# Single-residue edits in a nanobody designed against a MarR family protein

The target was a MarR family protein from Roseobacteraceae.

Target sequence: MANQTSTGISTTRAQKAVLVQLESQGNRITTLALRLGISKQATSKLVQDLEGKKLVTRVPDPDDSRASLIQFTDAGKAVVETTVLYFEGLELKLGAQIGREDLNLVKAKLKQVANIMDPHGF

Starting nanobody, numbered sequentially along the chain: DVQLVESGGGLVQPGGSLRLSCAASGDTSRIELMGWYRQAPGKQRELVATIGVAGYFRYADSVKGRFTISRDNAKNTVYLQMNSLRPEDTAVYYCNAYYPDSPDDIVLYWGQGTLVTVSS

Predicted complex (target, then binder):
């Protein structure tokens, strides 16, 4: 007889973008904002949401105790790890179905299209 | 919603074997990966093994050659066969499931855990 209950932890694309930029030692919000190319205020809101989901935590910056570093929780690490594993598995599935050579060609052509479109800012 | 129920934990001597099971129920059609993490006392939770619907799998280096993950699609159940167990394998083992709910919203479900103790 099992009475265990599972709970889901959901994240949006913007929230996952923050998690992907975090380093193991933690980062200041200003660093995360720079890497994401968005405002400090927008980054702070994403971090606050992730903190409410218990995916990140704040610790004092060892170099300046008045500042905070944003760090992963165990749950946050698992979200990033599992997302990476999912995309690795997806690439293997695609390669098995359309062939690795064709998959590599598609990836190269998409990179070329992205580079062409980048200067125009669609 | 998805519910995950682990079973199969227990006390075993070094060198022994255990088989963990994780049964998924509810809306299981969108589960893309299932896997096992473990957490020893005073340590962070770490990946043990993962398996995907397309036959993708990954193992932590510390368990390669000793642990085998497998999936029974008919039962929506994932197994972890643990052989040659060592005291350092002692931990609570958690099942998880990766559920892409929408292109922008992905959910990671966890079970409640099952305790494995490796001791003489």
């Amino acid at each position: 007889m099992a009475n265990q209950t599972s709970t889901g932890i959901s994240t949006t694309r913007a929230q996952k973008a923050v998690l992907v930029q975090l380093e193991s030692q933690g980062n200041r919000i200003t660093t995360l904002a720079l890497r994401l190319g968005i405002s400090k205020q927008a980054t702070s809101k994403l971090v606050q949401d992730l903190e409410g989901k218990k995916l990140v935590t704040r610790v004092p910056d060892p170099d300046d105790s008045r500042a905070s570093l944003i760090q992963f929780t165990d749950a946050g690490k698992a979200v990033v790890e599992t997302t990476v594993l999912y995309f690795e598995g997806l690439e293997l599935k695609l390669g098995a179905q359309i062939g690795r050579e064709d998959l590599n060609l598609v990836k190269a052509k998409l990179k070329q299209v992205a580079n062409i479109m980048d200067p125009h800012g669609f | 919603d998805v519910q995950l129920v682990e079973s199969g934990g227990g006390l075993v001597q070094p060198g022994g074997s255990l088989r963990l099971s994780c049964a998924a129920s509810g809306d299981t059609s969108r589960i893309e990966l299932m896997g096992w993490y473990r957490q020893a006392p005073g340590k962070q939770r770490e990946l043990v093994a993962t398996i995907g619907v397309a036959g993708y799998f990954r193992y932590a280096d510390s368990v390669k050659g000793r642990f085998t993950i497998s999936r029974d699609n008919a039962k929506n159940t994932v197994y972890l066969q643990m052989n040659s167990l060592r005291p350092e394998d002692t931990a609570v083992y958690y099942c998880n499931a990766y559920y892409p709910d929408s292109p922008d919203d992905i959910v990671l479900y966890w079970g409640q855990g099952t305790l494995v103790t490796v001791s003489s």

All structures and changes in binding described here came from prediction, and none was measured.

## CDR3 and CDR2 side chains

There was reason to expect that Y98R weakened binding. In the binder's CDR3, Tyr98 had rested against Thr82, Thr83 and Tyr86 of a target helix. The arginine mutant could not be placed with confidence, so its contacts were unknown. A flexible, charged chain was probably a poor substitute for a flat ring on this uncharged patch.

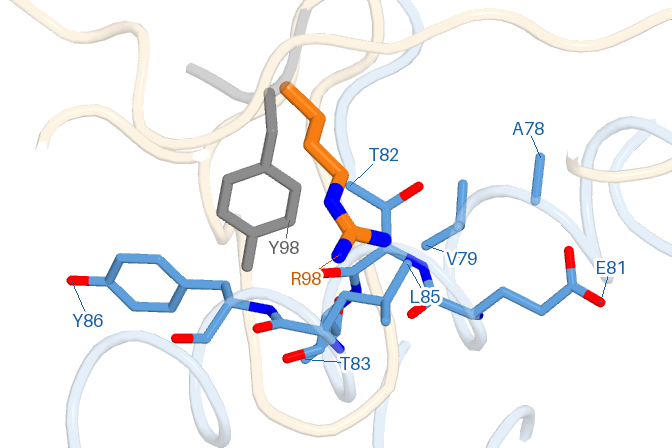
Y98R laid onto the earlier design's pose, with the old side chain in gray, the new one in orange and target residues, including Thr82, Thr83 and Tyr86, in blue. These views use one predicted model apiece and draw its polar contacts as dashes; the discussion ignores those that don't recur across predictions.

For L108F, the model indicated impaired binding. Leu108 of CDR3 had hydrogen-bonded, backbone to backbone, with Ile9 in a target strand, while its side chain met the helical Ala78, Val79 and Thr82. No reliable pose emerged with phenylalanine, whose rigid ring may have been too bulky for the space between strand and helix.

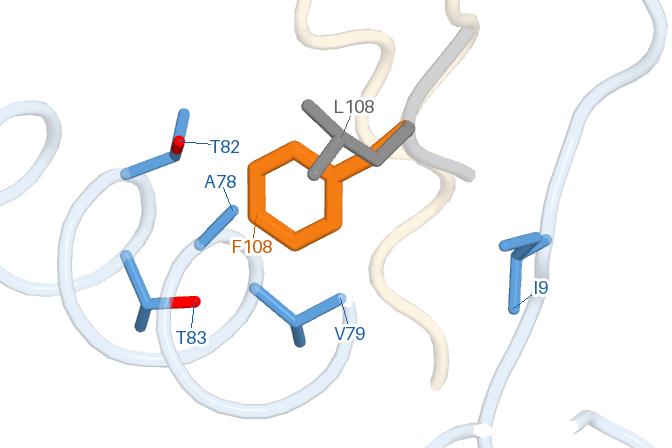
L108F near target Ile9, Ala78, Val79 and Thr82.

Mutant A54G showed no change in computed affinity, and the edit was not kept. Ala54 in CDR2 had touched the target's Lys93, whereas glycine made no lasting contact. Elsewhere, the binder's Asp104 gained packing against target Arg13. The alanine methyl group appeared dispensable.

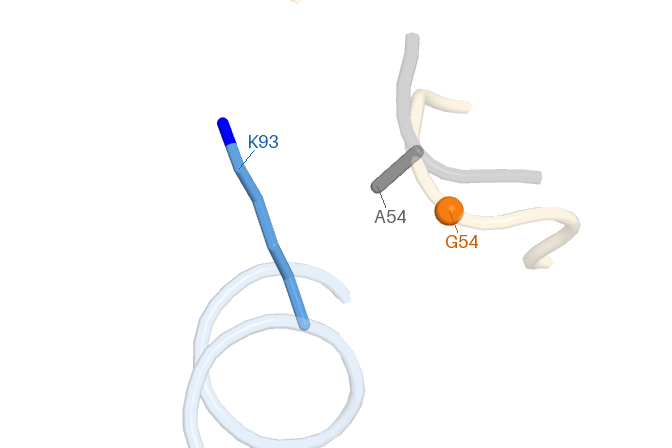
A54G beside target Lys93.

Y98F presumably left the binder on par with the working design, which stayed unchanged. Phenylalanine covered the same target residues, Thr82, Thr83 and Tyr86, although the binder's Tyr37 lost contact with target Ala78 and its Val107 with target Gly8. The ring therefore seemed to matter more than the hydroxyl.

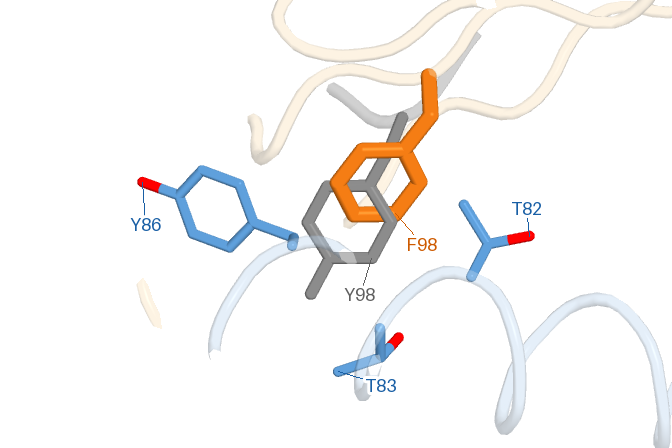
Y98F against target Thr82, Thr83 and Tyr86.

Y56L was expected to make binding neither stronger nor weaker, and was set aside. Tyr56 in CDR2 had lain across target Leu85, Glu88, Gly89 and Leu92 and hydrogen-bonded to Glu88. Leucine retained only the contacts with the two target leucines. The binder's Ala54 also reached Leu92, while its Tyr109 left target Thr7. The bond to Glu88 apparently contributed little.

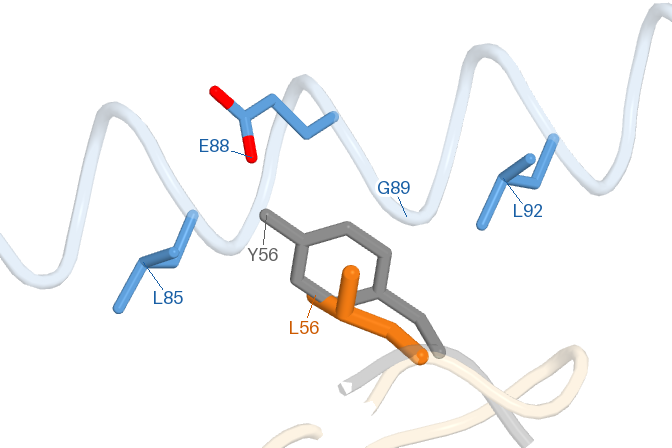
Y56L with target Leu85, Glu88, Gly89 and Leu92.

Modelling of Y98W pointed to poorer binding. Tryptophan kept position 98 aromatic, but the resulting complex was too uncertain to interpret. Because phenylalanine had been tolerated, the patch formed by target Thr82, Thr83 and Tyr86 probably suited a single ring better than a fused pair.

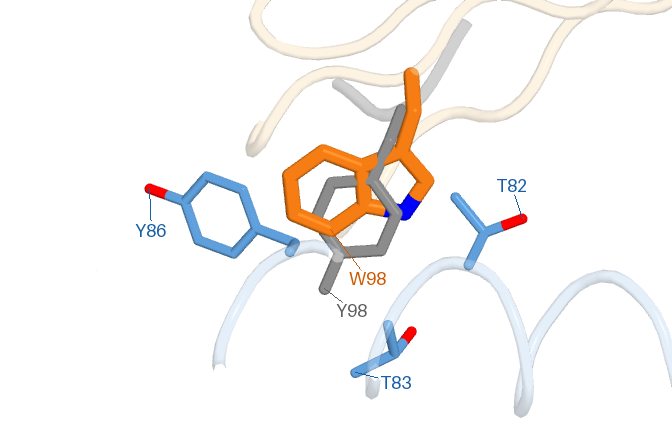
Y98W near target Thr82, Thr83 and Tyr86.

Mutant I106N incurred a predicted loss in affinity. Ile106 of CDR3 had paired its backbone with the target's Thr11 and leaned on Lys16. The asparagine mutant had no dependable pose. Its amide may have fitted poorly beside the paired backbones, although no contacts were available to confirm this.

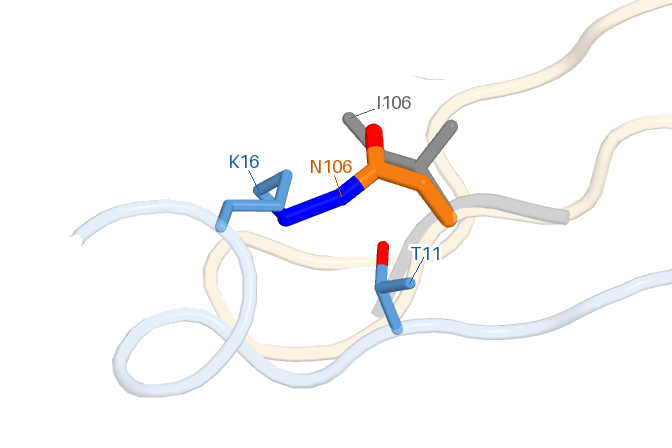
I106N beside target Thr11 and Lys16.

## The helix face around target Leu85 and Tyr86

R58H presumably made the binder superior to the working design, and the edit was carried forward. Arg58 in CDR2 had packed against target Leu85 and formed a salt bridge with Glu88. Histidine kept the first contact and gave up the second. A compact ring may have sat more favorably on the leucine, and exposed salt bridges often contribute little, but the contacts alone did not explain the gain.

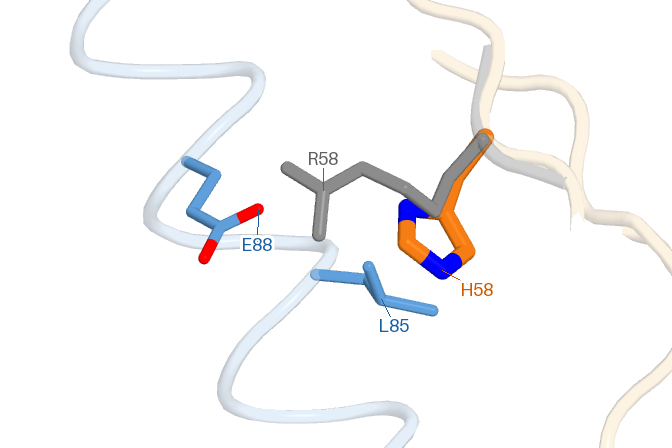
R58H with target Leu85 and Glu88.

There was reason to expect much weaker binding from Y98Q. With glutamine in place of the ring that had covered target Thr82, Thr83 and Tyr86, the binder could not be positioned reliably. Since the charged arginine and the neutral glutamine both fared poorly, loss of the flat packing surface was a likelier common cause than charge.

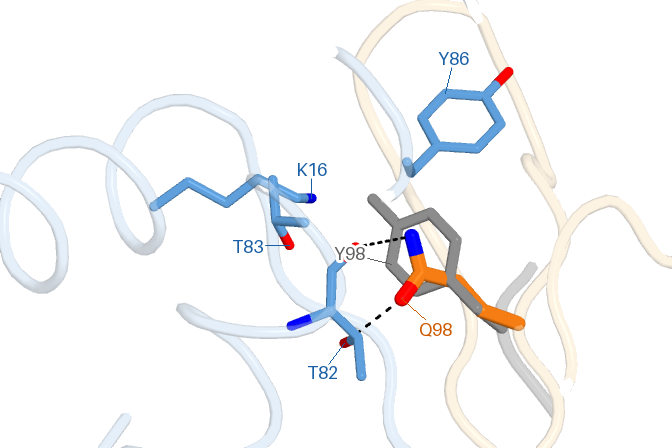
Y98Q near target Lys16, Thr82, Thr83 and Tyr86.

For L33R, the model indicated severely impaired binding. Leu33 in CDR1 had made hydrophobic contact with the target's Leu85 and Tyr86, and the arginine mutant yielded no trustworthy arrangement. Forcing a long, charged side chain against these residues probably cost both packing and hydration.

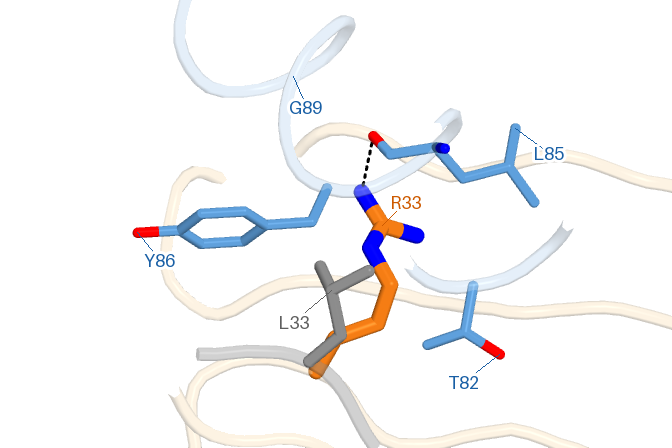
L33R near target Thr82, Leu85, Tyr86 and Gly89.

Mutant H58K lost computed affinity relative to the working design. The binder's His58 had rested on target Leu85, whereas the placement of the lysine mutant was uncertain. Restoring a full positive charge near target Glu88 did not help. Taken with the arginine result, this suggested that the site preferred a compact ring to a long basic chain.

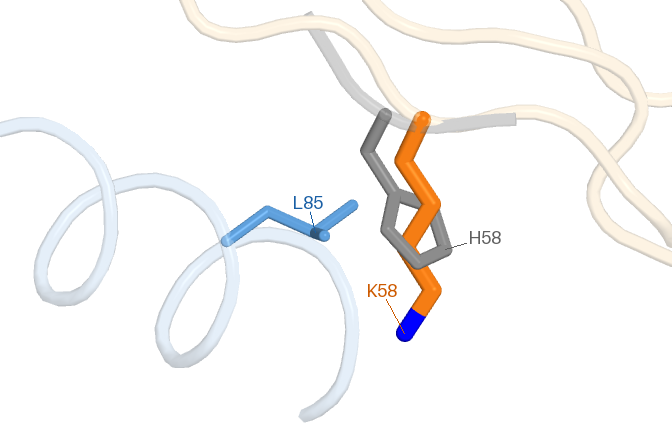
H58K beside target Leu85.

Y56S presumably left binding level with that of the working design, and was not adopted. Serine only grazed target Gly89 and Leu92, giving up the tyrosine's contacts with Leu85 and Glu88. The binder's Tyr37 gained contact with target Thr82, and its Pro100 lost contact with target Tyr86. With both leucine and serine tolerated, position 56 seemed to contribute less than its broad footprint implied.

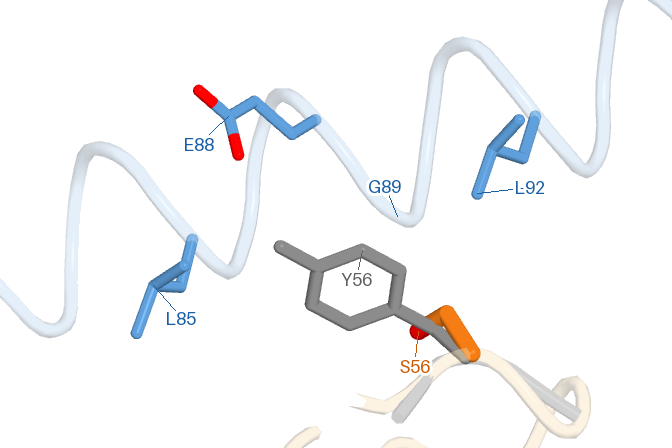
Y56S with target Leu85, Glu88, Gly89 and Leu92.

## CDR3 along the target strand

D105L was expected to neither strengthen nor weaken binding, so aspartate remained. Asp105 of CDR3 had only brushed target Ser10 and Thr11, while leucine settled against Ser10. A hydrophobic side chain probably had little to gain on this polar stretch.

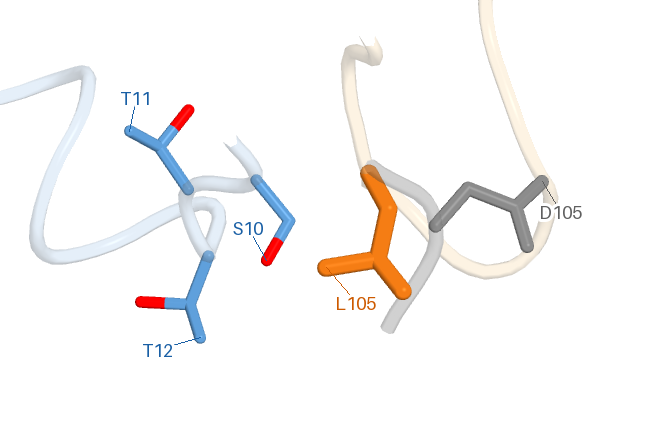
D105L beside target Ser10, Thr11 and Thr12.

Modelling of L108Y pointed to greatly impaired binding. The leucine's fit against target Ala78, Val79 and Thr82 gave way to a complex that could not be modelled with confidence. Tyrosine probably shared phenylalanine's problem of bulk, while also bringing a hydroxyl into largely nonpolar surroundings.

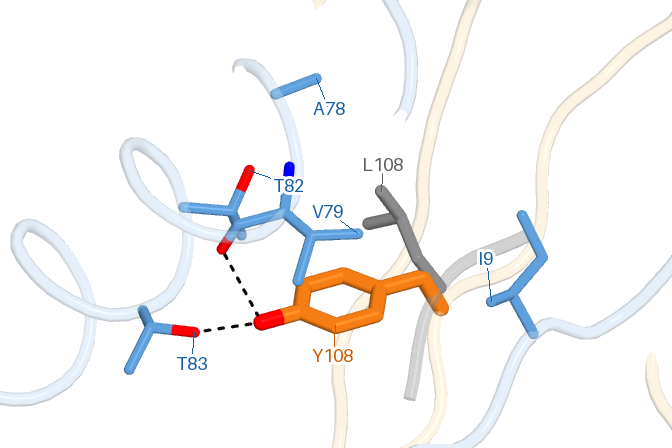
L108Y near target Ile9, Ala78, Val79 and Thr82.

Mutant L108N suffered a large predicted loss in affinity and also lacked a reliable pose. Asparagine is close to leucine in size, so excess bulk was an unlikely cause. Its polar amide was probably ill suited to target Ala78 and Val79. The binder's position 108 thus appeared to need both the shape and the hydrophobicity of leucine.

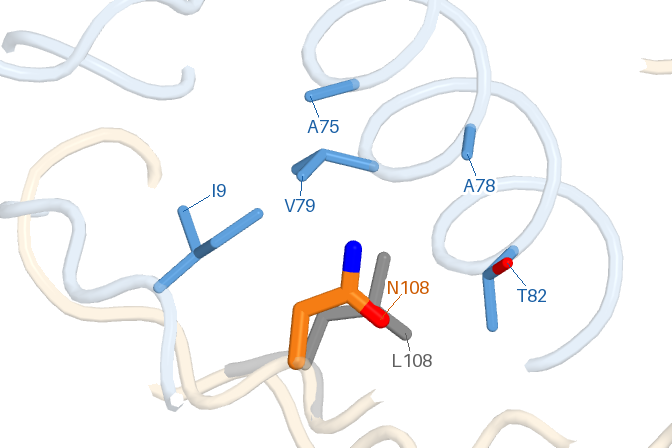
L108N laid onto the earlier design's pose, near target Ile9, Ala78, Val79 and Thr82.

I106S presumably made the binder far superior to the working design, and it was retained alongside R58H. In the model of the design carrying His58, Ile106 no longer showed its original contacts and only skimmed target Ile9 and Ser10. Serine restored the backbone pairing with Thr11 and added a hydrogen bond to Lys16. The binder's Asp105 gained contact with target Thr12, while its Ala54 left Lys93 and its Trp110 lost a backbone hydrogen bond to Ser6.

Polarity alone was an unlikely explanation, because asparagine had lowered predicted binding, albeit before R58H. The smaller serine may have let the backbones close together while presenting its hydroxyl to the lysine.

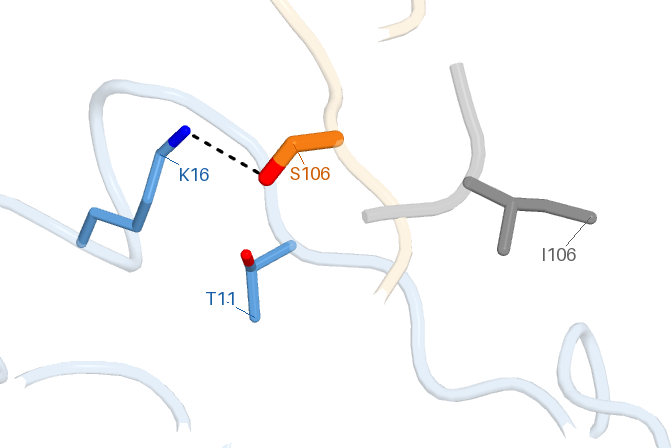
I106S beside target Thr11 and Lys16, with the old binder laid onto the new pose.

## CDR2 and the helix backbone

There was reason to expect that G52Q strengthened binding, and this edit was also kept. Gly52 in CDR2 had made no persistent contact with the target, whereas glutamine reached far enough to hydrogen-bond with the backbone of Leu85. The binder's Val107 also gained packing on target Ile9. Meanwhile, the binder's Tyr56 lost its contact with Leu85 and both its packing and its hydrogen bond with Glu88. The new bond plausibly outweighed these losses, consistent with the earlier tolerance at position 56.

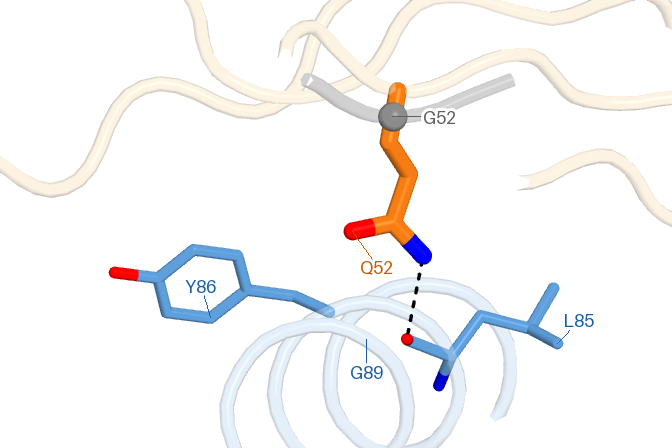
G52Q with target Leu85, Tyr86 and Gly89.

## The assembled interface

The best design overall combined R58H, I106S and G52Q. It was predicted to bind far better than the starting nanobody, and its interface was modelled with confidence.

Final sequence: DVQLVESGGGLVQPGGSLRLSCAASGDTSRIELMGWYRQAPGKQRELVATIQVAGYFHYADSVKGRFTISRDNAKNTVYLQMNSLRPEDTAVYYCNAYYPDSPDDSVLYWGQGTLVTVSS

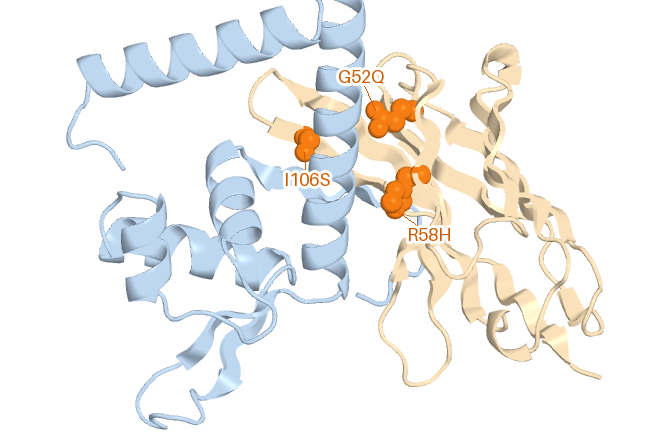
The whole final complex, with the target in pale blue, the binder in pale orange and the side chains that differ from the start as orange spheres.

The predictions favored a binder that followed the target's N-terminal strand while covering the adjacent helix. Binder residues Asp104, Ser106, Leu108 and Trp110 paired their backbones with target Arg13, Thr11, Ile9 and Thr7, respectively. At position 106, the models preferred a small serine that could reach target Lys16 over isoleucine or asparagine. Asp104 also formed a salt bridge with Arg13, and framework Tyr37 hydrogen-bonded to target Glu81, although neither position was varied.

On the helix, the models favored closely fitting, largely nonpolar side chains: leucine at 108 against target Ala78, Val79 and Thr82, a single aromatic ring at 98 against Thr82, Thr83 and Tyr86, and leucine at 33 against Leu85 and Tyr86. Target Leu85 was best served by histidine at 58 and by a glutamine at 52 bonding to its backbone. Positions 54, 56 and 105 tolerated the edits tried, and contacts with target Glu88 appeared unnecessary.

The predictions argued against aromatic rings or asparagine at 108, against tryptophan, arginine or glutamine at 98, and against long, positively charged side chains at 33 and 58.